Client: The target is a pyridoxamine 5'-phosphate oxidase N-terminal domain-containing protein from Pseudoclavibacter.

Target sequence: MSVDIGELEALWGALKAATETRTPFTLGYLGTVGAAGEPRVRAVILREVDGRSGTVAFATDARTAKVQELARDPRVAITFYDPDRDVQLRLEGAGEIVRDADLRRAAWDGLGEGSKRLYDRSRVPATRVSDVVTDGLGAGEDAAFARFAWIRVAVDALDAIDLSGVEHARCLHSRRSGHWASARLVP

Starting minibinder: RLKGKKFKTAKEMYRFAVDLFLELYDKGKLSPDDEEFNKNFLPGSADPSNPRNYAILAKFVALLKSDN

Structure prediction before any mutation:
């Protein structure tokens, strides 16, 4: 079943579906700007989509470089690929570390117990295994919640490429001043 | 789940890998912040003619089956 890349609501629908069940669009590749202006990229799990506000959100460990990078420079890109539909989707926008206590708690409460356990680790991610680098917060839900970061992205562009046909197709949806416009591009 | 499987295309191998990773994530056994995920899992590296990729997937299948 194909997705109509020319219809913005179809793209928001495919992204929203990826938060309700596991699809290839559940896994995204997030680009951020490093401290020296260099590109950085890693995987993230798509957890929330709101097509009306044009936002997506994911959870991450507050101790990771991506959180420090977003605090300094909010520019982000996220690439998704669905091999079943043969569609690539590129989002661009601004990332925000959500500091509102009620929103952060609500996002945390929406995680499954398996997902919450990923934050119940005192060892700091991406440190050397041979080095015992801990944050000193210990164990339990309060410590895990303290390590939890909720990242919301205000999307201002969706650039979709449909590779499924003999002729590839590409459509760019851009937002300026709250208004979406669409343009068919050369693939 | 992987035993004896031979993927015919990179898309097929990638699709399997994504499902496996997402299940590991849901069960709290692997995070995108883990070094093991980030060094082994990019869409362009799913070459089914490379036996290293089968060894990598077998490691993640074993992780999924563990009681940890």
């Amino acid at each position: 079943m194909s997705v109509d890349i020319g219809e913005l609501e179809a793209l928001w629908g495919a992204l929203k579906a990826a938060t309700e069940t596991r699809t290839p669009f559940t896994l995204g590749y997030l680009g951020t700007v490093g401290a020296a202006g260099e590109p950085r990229v890693r995987a993230v799990i798509l957890r929330e989509v709101d097509g009306r506000s044009g936002t997506v959100a994911f959870a991450t460990d507050a101790r990771t470089a991506k959180v420090q990078e977003l605090a300094r420079d909010p520019r982000v890109a996220i690439t998704f690929y669905d091999p079943d539909r043969d569609v690539q989707l590129r989002l661009e926008g601004a990332g925000e570390i959500v500091r509102d206590a009620d929103l952060r708690r609500a996002a945390w409460d929406g995680l499954g117990e398996g997902s919450k356990r990923l934050y119940d680790r005192s060892r700091v991610p991406a440190t050397r295994v041979s080095d015992v680098v801990t944050d000193g917060l210990g164990a339990g839900e309060d410590a895990a919640f303290a390590r939890f970061a909720w990242i919301r992205v205000a999307v201002d562009a969706l650039d979709a490429i449909d590779l499924s046909g003999v002729e590839h197709a590409r459509c760019l949806h851009s937002r300026r001043s709250g208004h979406w416009a669409s343009a068919r591009l050369v693939p | 789940r992987l035993k004896g499987k031979k993927f015919k295309t990179a898309k097929e191998m990638y699709r399997f890998a994504v499902d496996l990773f997402l299940e590991l994530y849901d069960k709290g056994k692997l995070s995108p912040d883990d070094e093991e995920f980030n060094k082994n899992f990019l869409p362009g590296s799913a070459d089914p003619s490379n036996p290293r990729n089968y060894a990598i997937l077998a490691k993640f299948v074993a992780l999924l089956k563990s009681d940890n």

Consultant: Every structure and change in binding here is computed, not measured.

Client: Should I prioritize G28Q/D33T?

Consultant: No, predicted binding falls sharply. Binder loop residue Gly28 grazes target Gly114, Leu118 and Arg121, while Asp33 hydrogen-bonds to the target's Asp61 backbone, rests on Thr64 and forms a salt bridge with Lys66. The variant has no reliable pose, and neither mutation can be singled out.

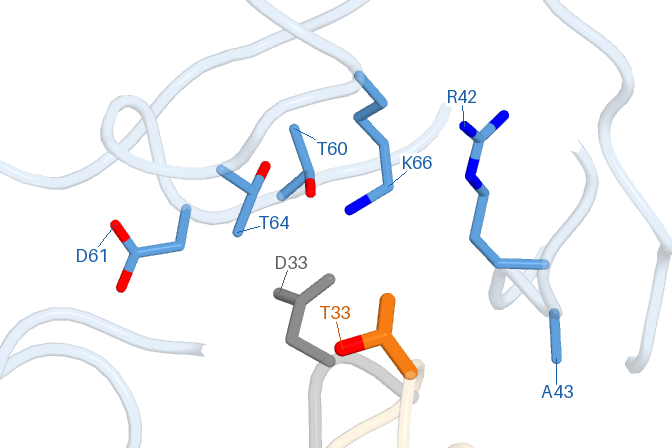
D33T near target Asp61, Thr64 and Lys66, with the old side chain gray, the new one orange and target residues blue. Dashes in these pictures mark polar contacts in a single prediction; the text counts only contacts that most of the models share.

Client: How does S31E affect the bound state?

Consultant: The modelled complex is strongly destabilised. Binder Ser31 sits against target Leu118, which glutamate only brushes. Nearby, binder Asp33 loses target Asp61 and Thr64, and binder Asp34 loses its salt bridge to target Arg121. A longer, charged side chain probably unsettles this loop.

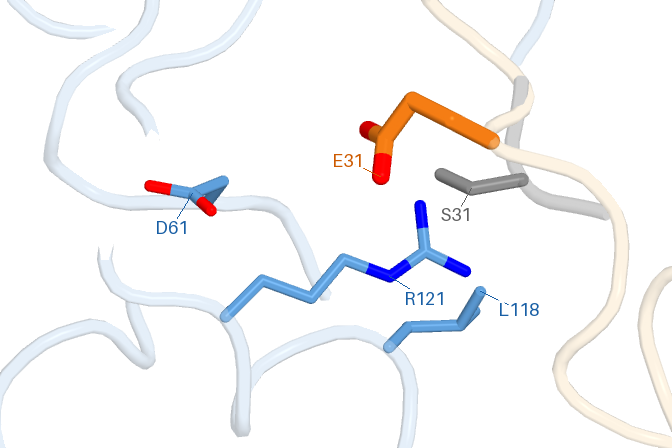
S31E with target Asp61, Leu118 and Arg121.

Client: Does E23D reduce affinity?

Consultant: No, predicted affinity seems steady. Neither acid at this first-helix position makes lasting target contact, so shortening it probably matters little. The starting design remains the incumbent.

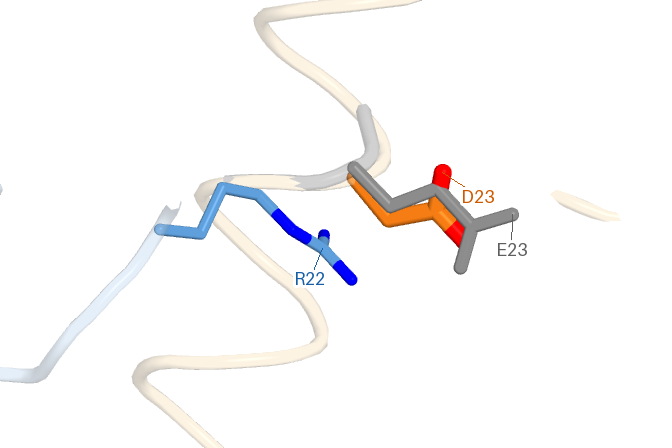
E23D with target Arg22.

Client: Which way does L42D move binding?

Consultant: Neither way, by prediction. Binder loop residue Leu42 only skims target Tyr29, and aspartate gives up that apparently dispensable touch.

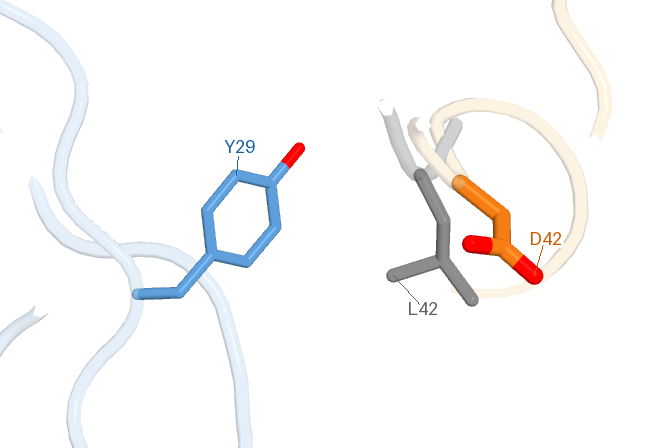
L42D with target Tyr29.

Client: Assume L22D is introduced. Is binding predicted to drop?

Consultant: Yes, steeply. Binder Leu22, in the first helix, lies against target Arg22 and Thr26; with aspartate, no dependable pose emerges. Despite the nearby arginine, the spot seems to need nonpolar packing, and burying a charge is costly.

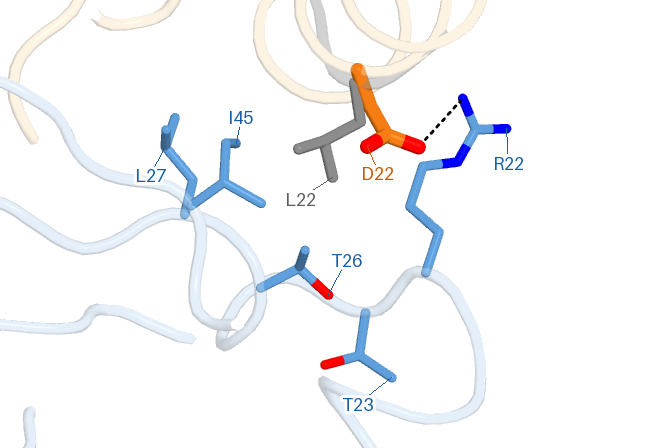
L22D with target Arg22, Thr26 and Leu27.

Client: Any benefit from V61E?

Consultant: Yes, a predicted benefit, and this variant becomes the incumbent. Neither side chain at this third-helix position holds a target contact, and binder Phe41 even loses its packing on target Leu27, so contacts don't explain the gain.

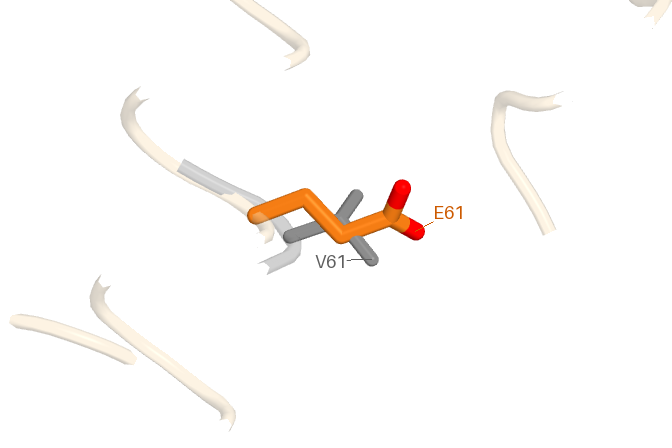
V61E, with no target residue close enough to draw.

Client: Does D26E deserve priority?

Consultant: Not particularly; predicted binding is about unchanged. Binder Asp26, in the first helix, forms a salt bridge with target Arg22. Glutamate keeps it and adds packing against that arginine, so either length seems to serve.

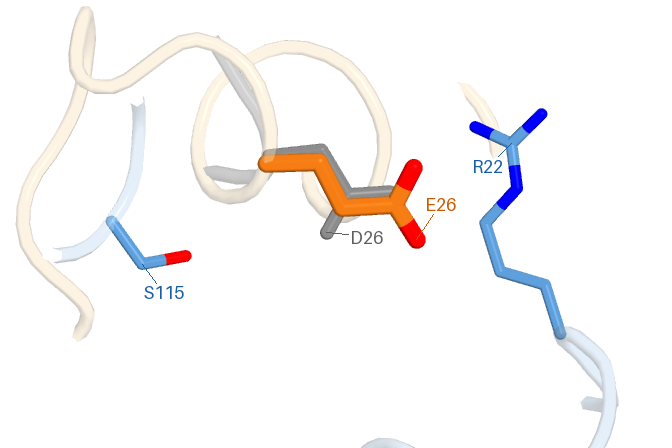
D26E with target Arg22 and Ser115.

Client: What does G28Y do to the bound state?

Consultant: It destabilises the modelled complex. Where glycine lightly touches target Gly114 and Leu118, tyrosine presses against Gly114 and Ser115. Although contacts appear elsewhere, binder Lys27 and Phe41 lose backbone hydrogen bonds to target Arg117 and Tyr29, respectively. The loop may need glycine's smallness or flexibility, which would also fit G28Q/D33T.

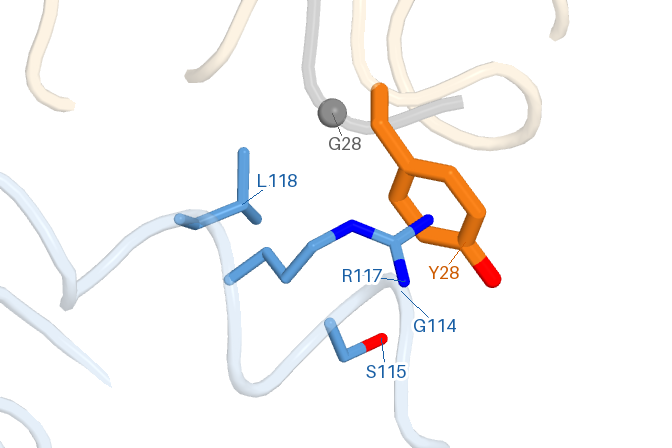
G28Y with target Gly114, Ser115, Arg117 and Leu118.

Client: Does L22D/Y25E lower affinity?

Consultant: Yes, predicted affinity drops greatly. In the incumbent, binder Leu22 meets target Thr26, and Tyr25 lies against target Ile45, Arg47 and Leu118, hydrogen-bonding to Arg47. The variant finds no convincing pose. L22D alone already does that, so Y25E's own effect is unknown.

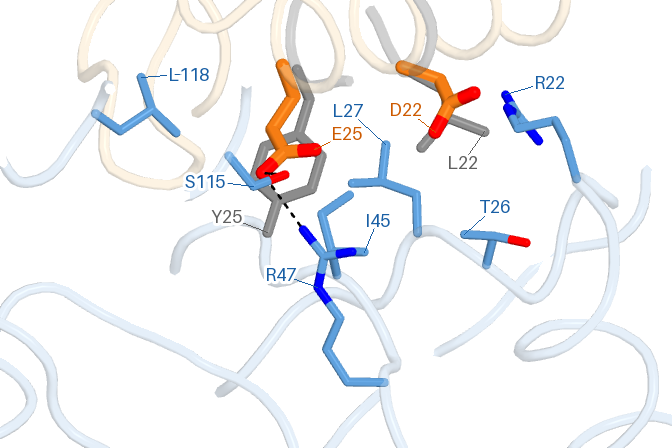
L22D/Y25E with target Thr26, Ile45, Arg47 and Leu118.

Client: In which direction does L22V shift binding?

Consultant: There is no clear predicted shift. Valine keeps leucine's contact with target Thr26 and also meets Arg22, although binder Tyr25 loses its hydrogen bond to target Arg47. Compared with aspartate, this suggests that nonpolar character matters more than exact size.

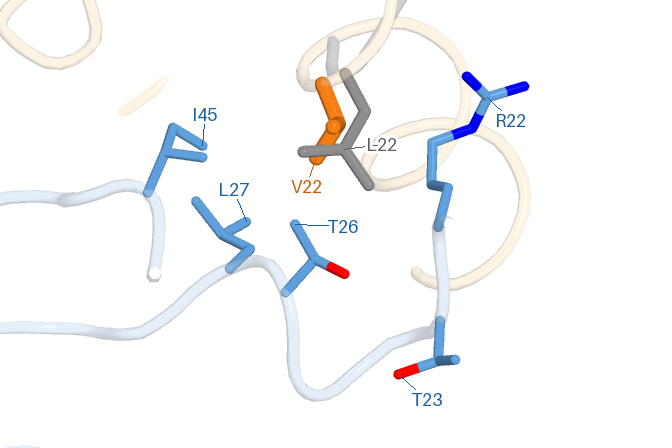
L22V with target Arg22 and Thr26.

Client: With D33T alone, is binding predicted to drop?

Consultant: Yes. Threonine rests against target Arg42 but cannot replace aspartate's salt bridge to Lys66, the likely cost. The drop is milder than with G28Q/D33T, hinting that G28Q also hurts, though the incumbent differs.

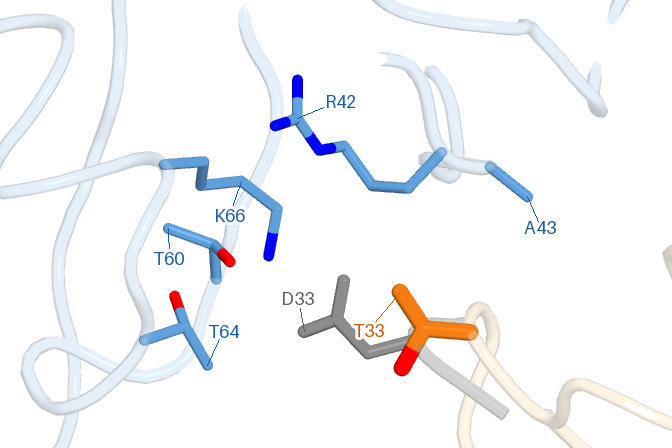
D33T with target Arg42 and Lys66.

Client: Any benefit from L30A/L42F?

Consultant: No predicted benefit, no harm. At binder loop position 30, leucine and alanine both just graze target Leu118. Phe42 keeps leucine's present packing on target Tyr29 and reaches Val41, but the pair brings no net gain.

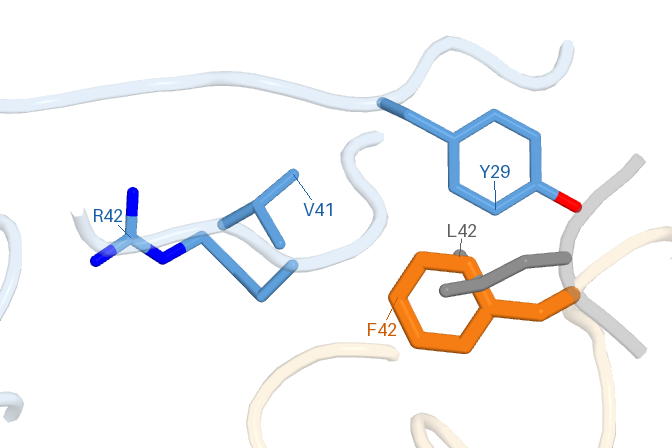
L42F with target Tyr29 and Val41.

Client: Should I prioritize P43E?

Consultant: There is no particular reason; predicted binding holds level. Binder loop residue Pro43 sits against target Tyr29 and Tyr81, whereas glutamate has no lasting partner. Binder Phe41 gains packing on target Leu27 and Tyr29, which may compensate.

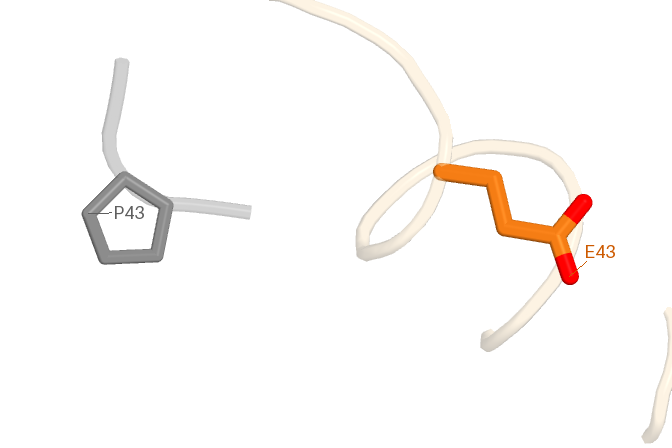
P43E, with the old binder laid onto the new pose and no target residue close enough to draw.

Client: How would you characterise N38P's impact on the bound state?

Consultant: The modelled complex is about as stable. Binder Asn38, in the second helix, leans on target Arg42 and hydrogen-bonds to the Ala43 backbone. Proline keeps neither contact, so they appear expendable.

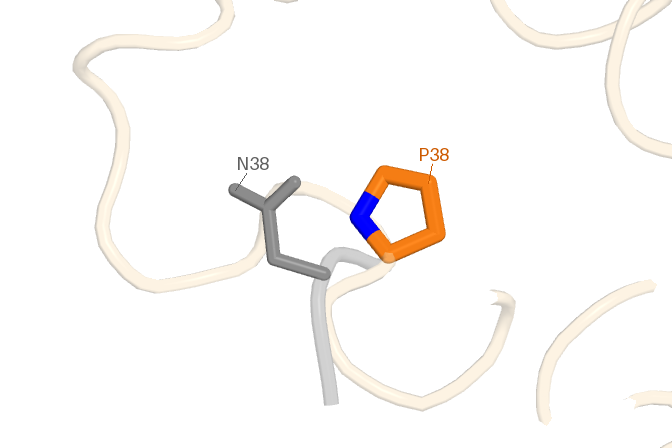
N38P, with the old binder laid onto the new pose and no target residue close enough to draw.

Client: Does N53L reduce affinity?

Consultant: No, predicted affinity increases, so N53L joins V61E in the incumbent. Neither residue at this third-helix position keeps contact with the target. Leucine favors helices more than asparagine does and might steady the binder, but that is conjecture.

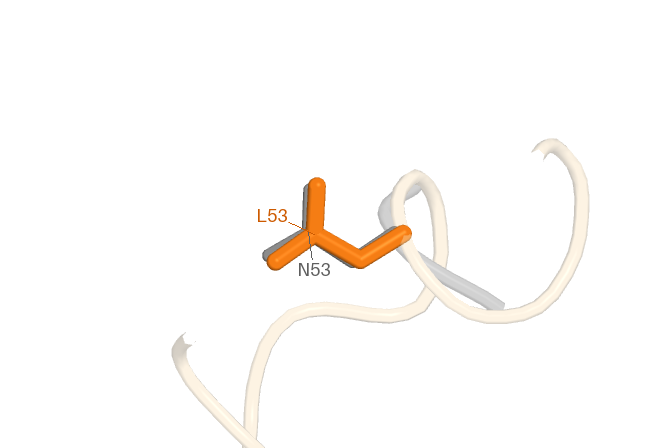
N53L, with no target residue close enough to draw.

Client: Which way does binding go with R15L/L42V?

Consultant: Downward, by prediction. In the binder's first helix, Leu15 keeps arginine's packing on target Pro24, Pro83 and Asp84 but loses the salt bridge to Asp84. Val42 meets target Tyr29 as leucine does. The missing charge pair is a plausible cause, though neither mutation is isolated.

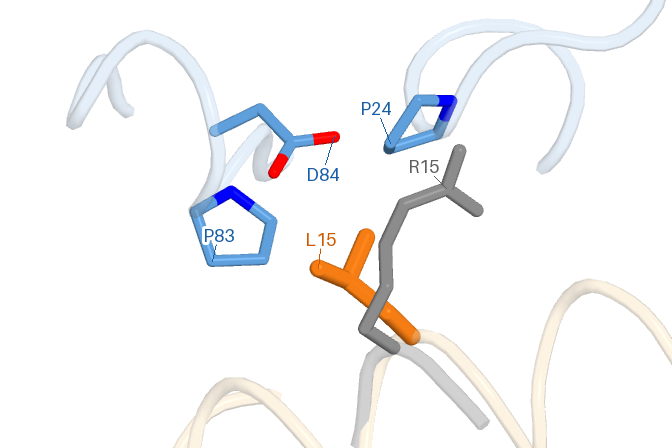
R15L with target Pro24, Pro83 and Asp84.

Client: Assume L42G/K65E is introduced. Is binding predicted to drop?

Consultant: No, it is predicted to rise, making this variant the incumbent. Gly42 only brushes target Tyr29, where leucine packs, and third-helix position 65 has no stable target contact before or after. Binder Tyr14 gains a hydrogen bond to target Tyr29, and binder Pro43 settles against target Thr79. That adjustment may help, but neither mutation can take the credit alone.

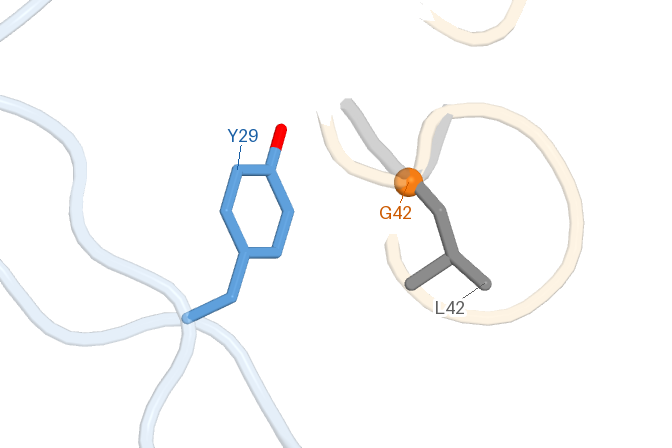
L42G with target Tyr29.

Client: Which design is best overall?

Consultant: The one carrying L42G/N53L/V61E/K65E, with a confidently modelled interface and far better predicted binding than the start.

Final sequence: RLKGKKFKTAKEMYRFAVDLFLELYDKGKLSPDDEEFNKNFGPGSADPSNPRLYAILAKFEALLESDN

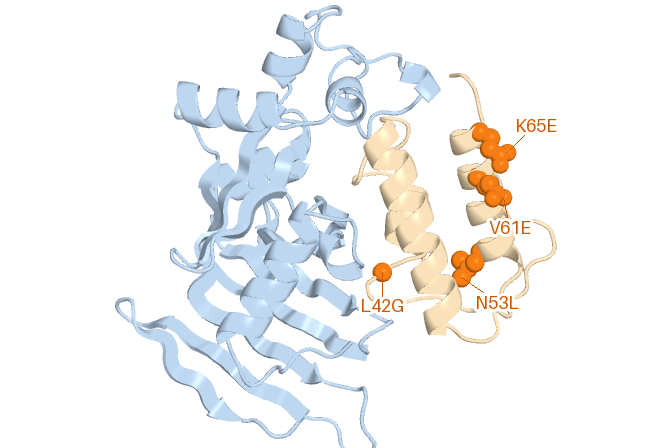
The final complex, with the target pale blue, the binder pale orange and side chains that differ from the start as orange spheres.

Client: What does this target want from a binder?

Consultant: The predictions favor a first helix that lays nonpolar and aromatic side chains across the target: Tyr14 on target Tyr81 and Pro83, Val18 and Phe21 on Leu27, Leu22 on Arg22 and Thr26, and Tyr25 on Ile45 and Leu118. Beyond that helix, binder Pro32 covers target Ala43 and Ile45, and binder Phe37 meets Leu27. Of these positions, only 22 is varied alone, and it accepts valine.

They also favor complementary charges: binder Lys11 and Arg15 facing target Asp86 and Asp84, either acid at binder position 26 facing target Arg22, and binder Asp33 facing target Lys66. The loop seems best with small residues, Gly28 and Ser31.

They argue against aspartate at binder position 22, bulk at 28, glutamate at 31 and removing the charge at 33, or more tentatively at 15. Positions 23, 30, 38, 42 and 43 appear tolerant. Every predicted gain involves a third-helix mutation without steady target contact, so the predictions favor preserving the interface core while exploring the rest of the binder.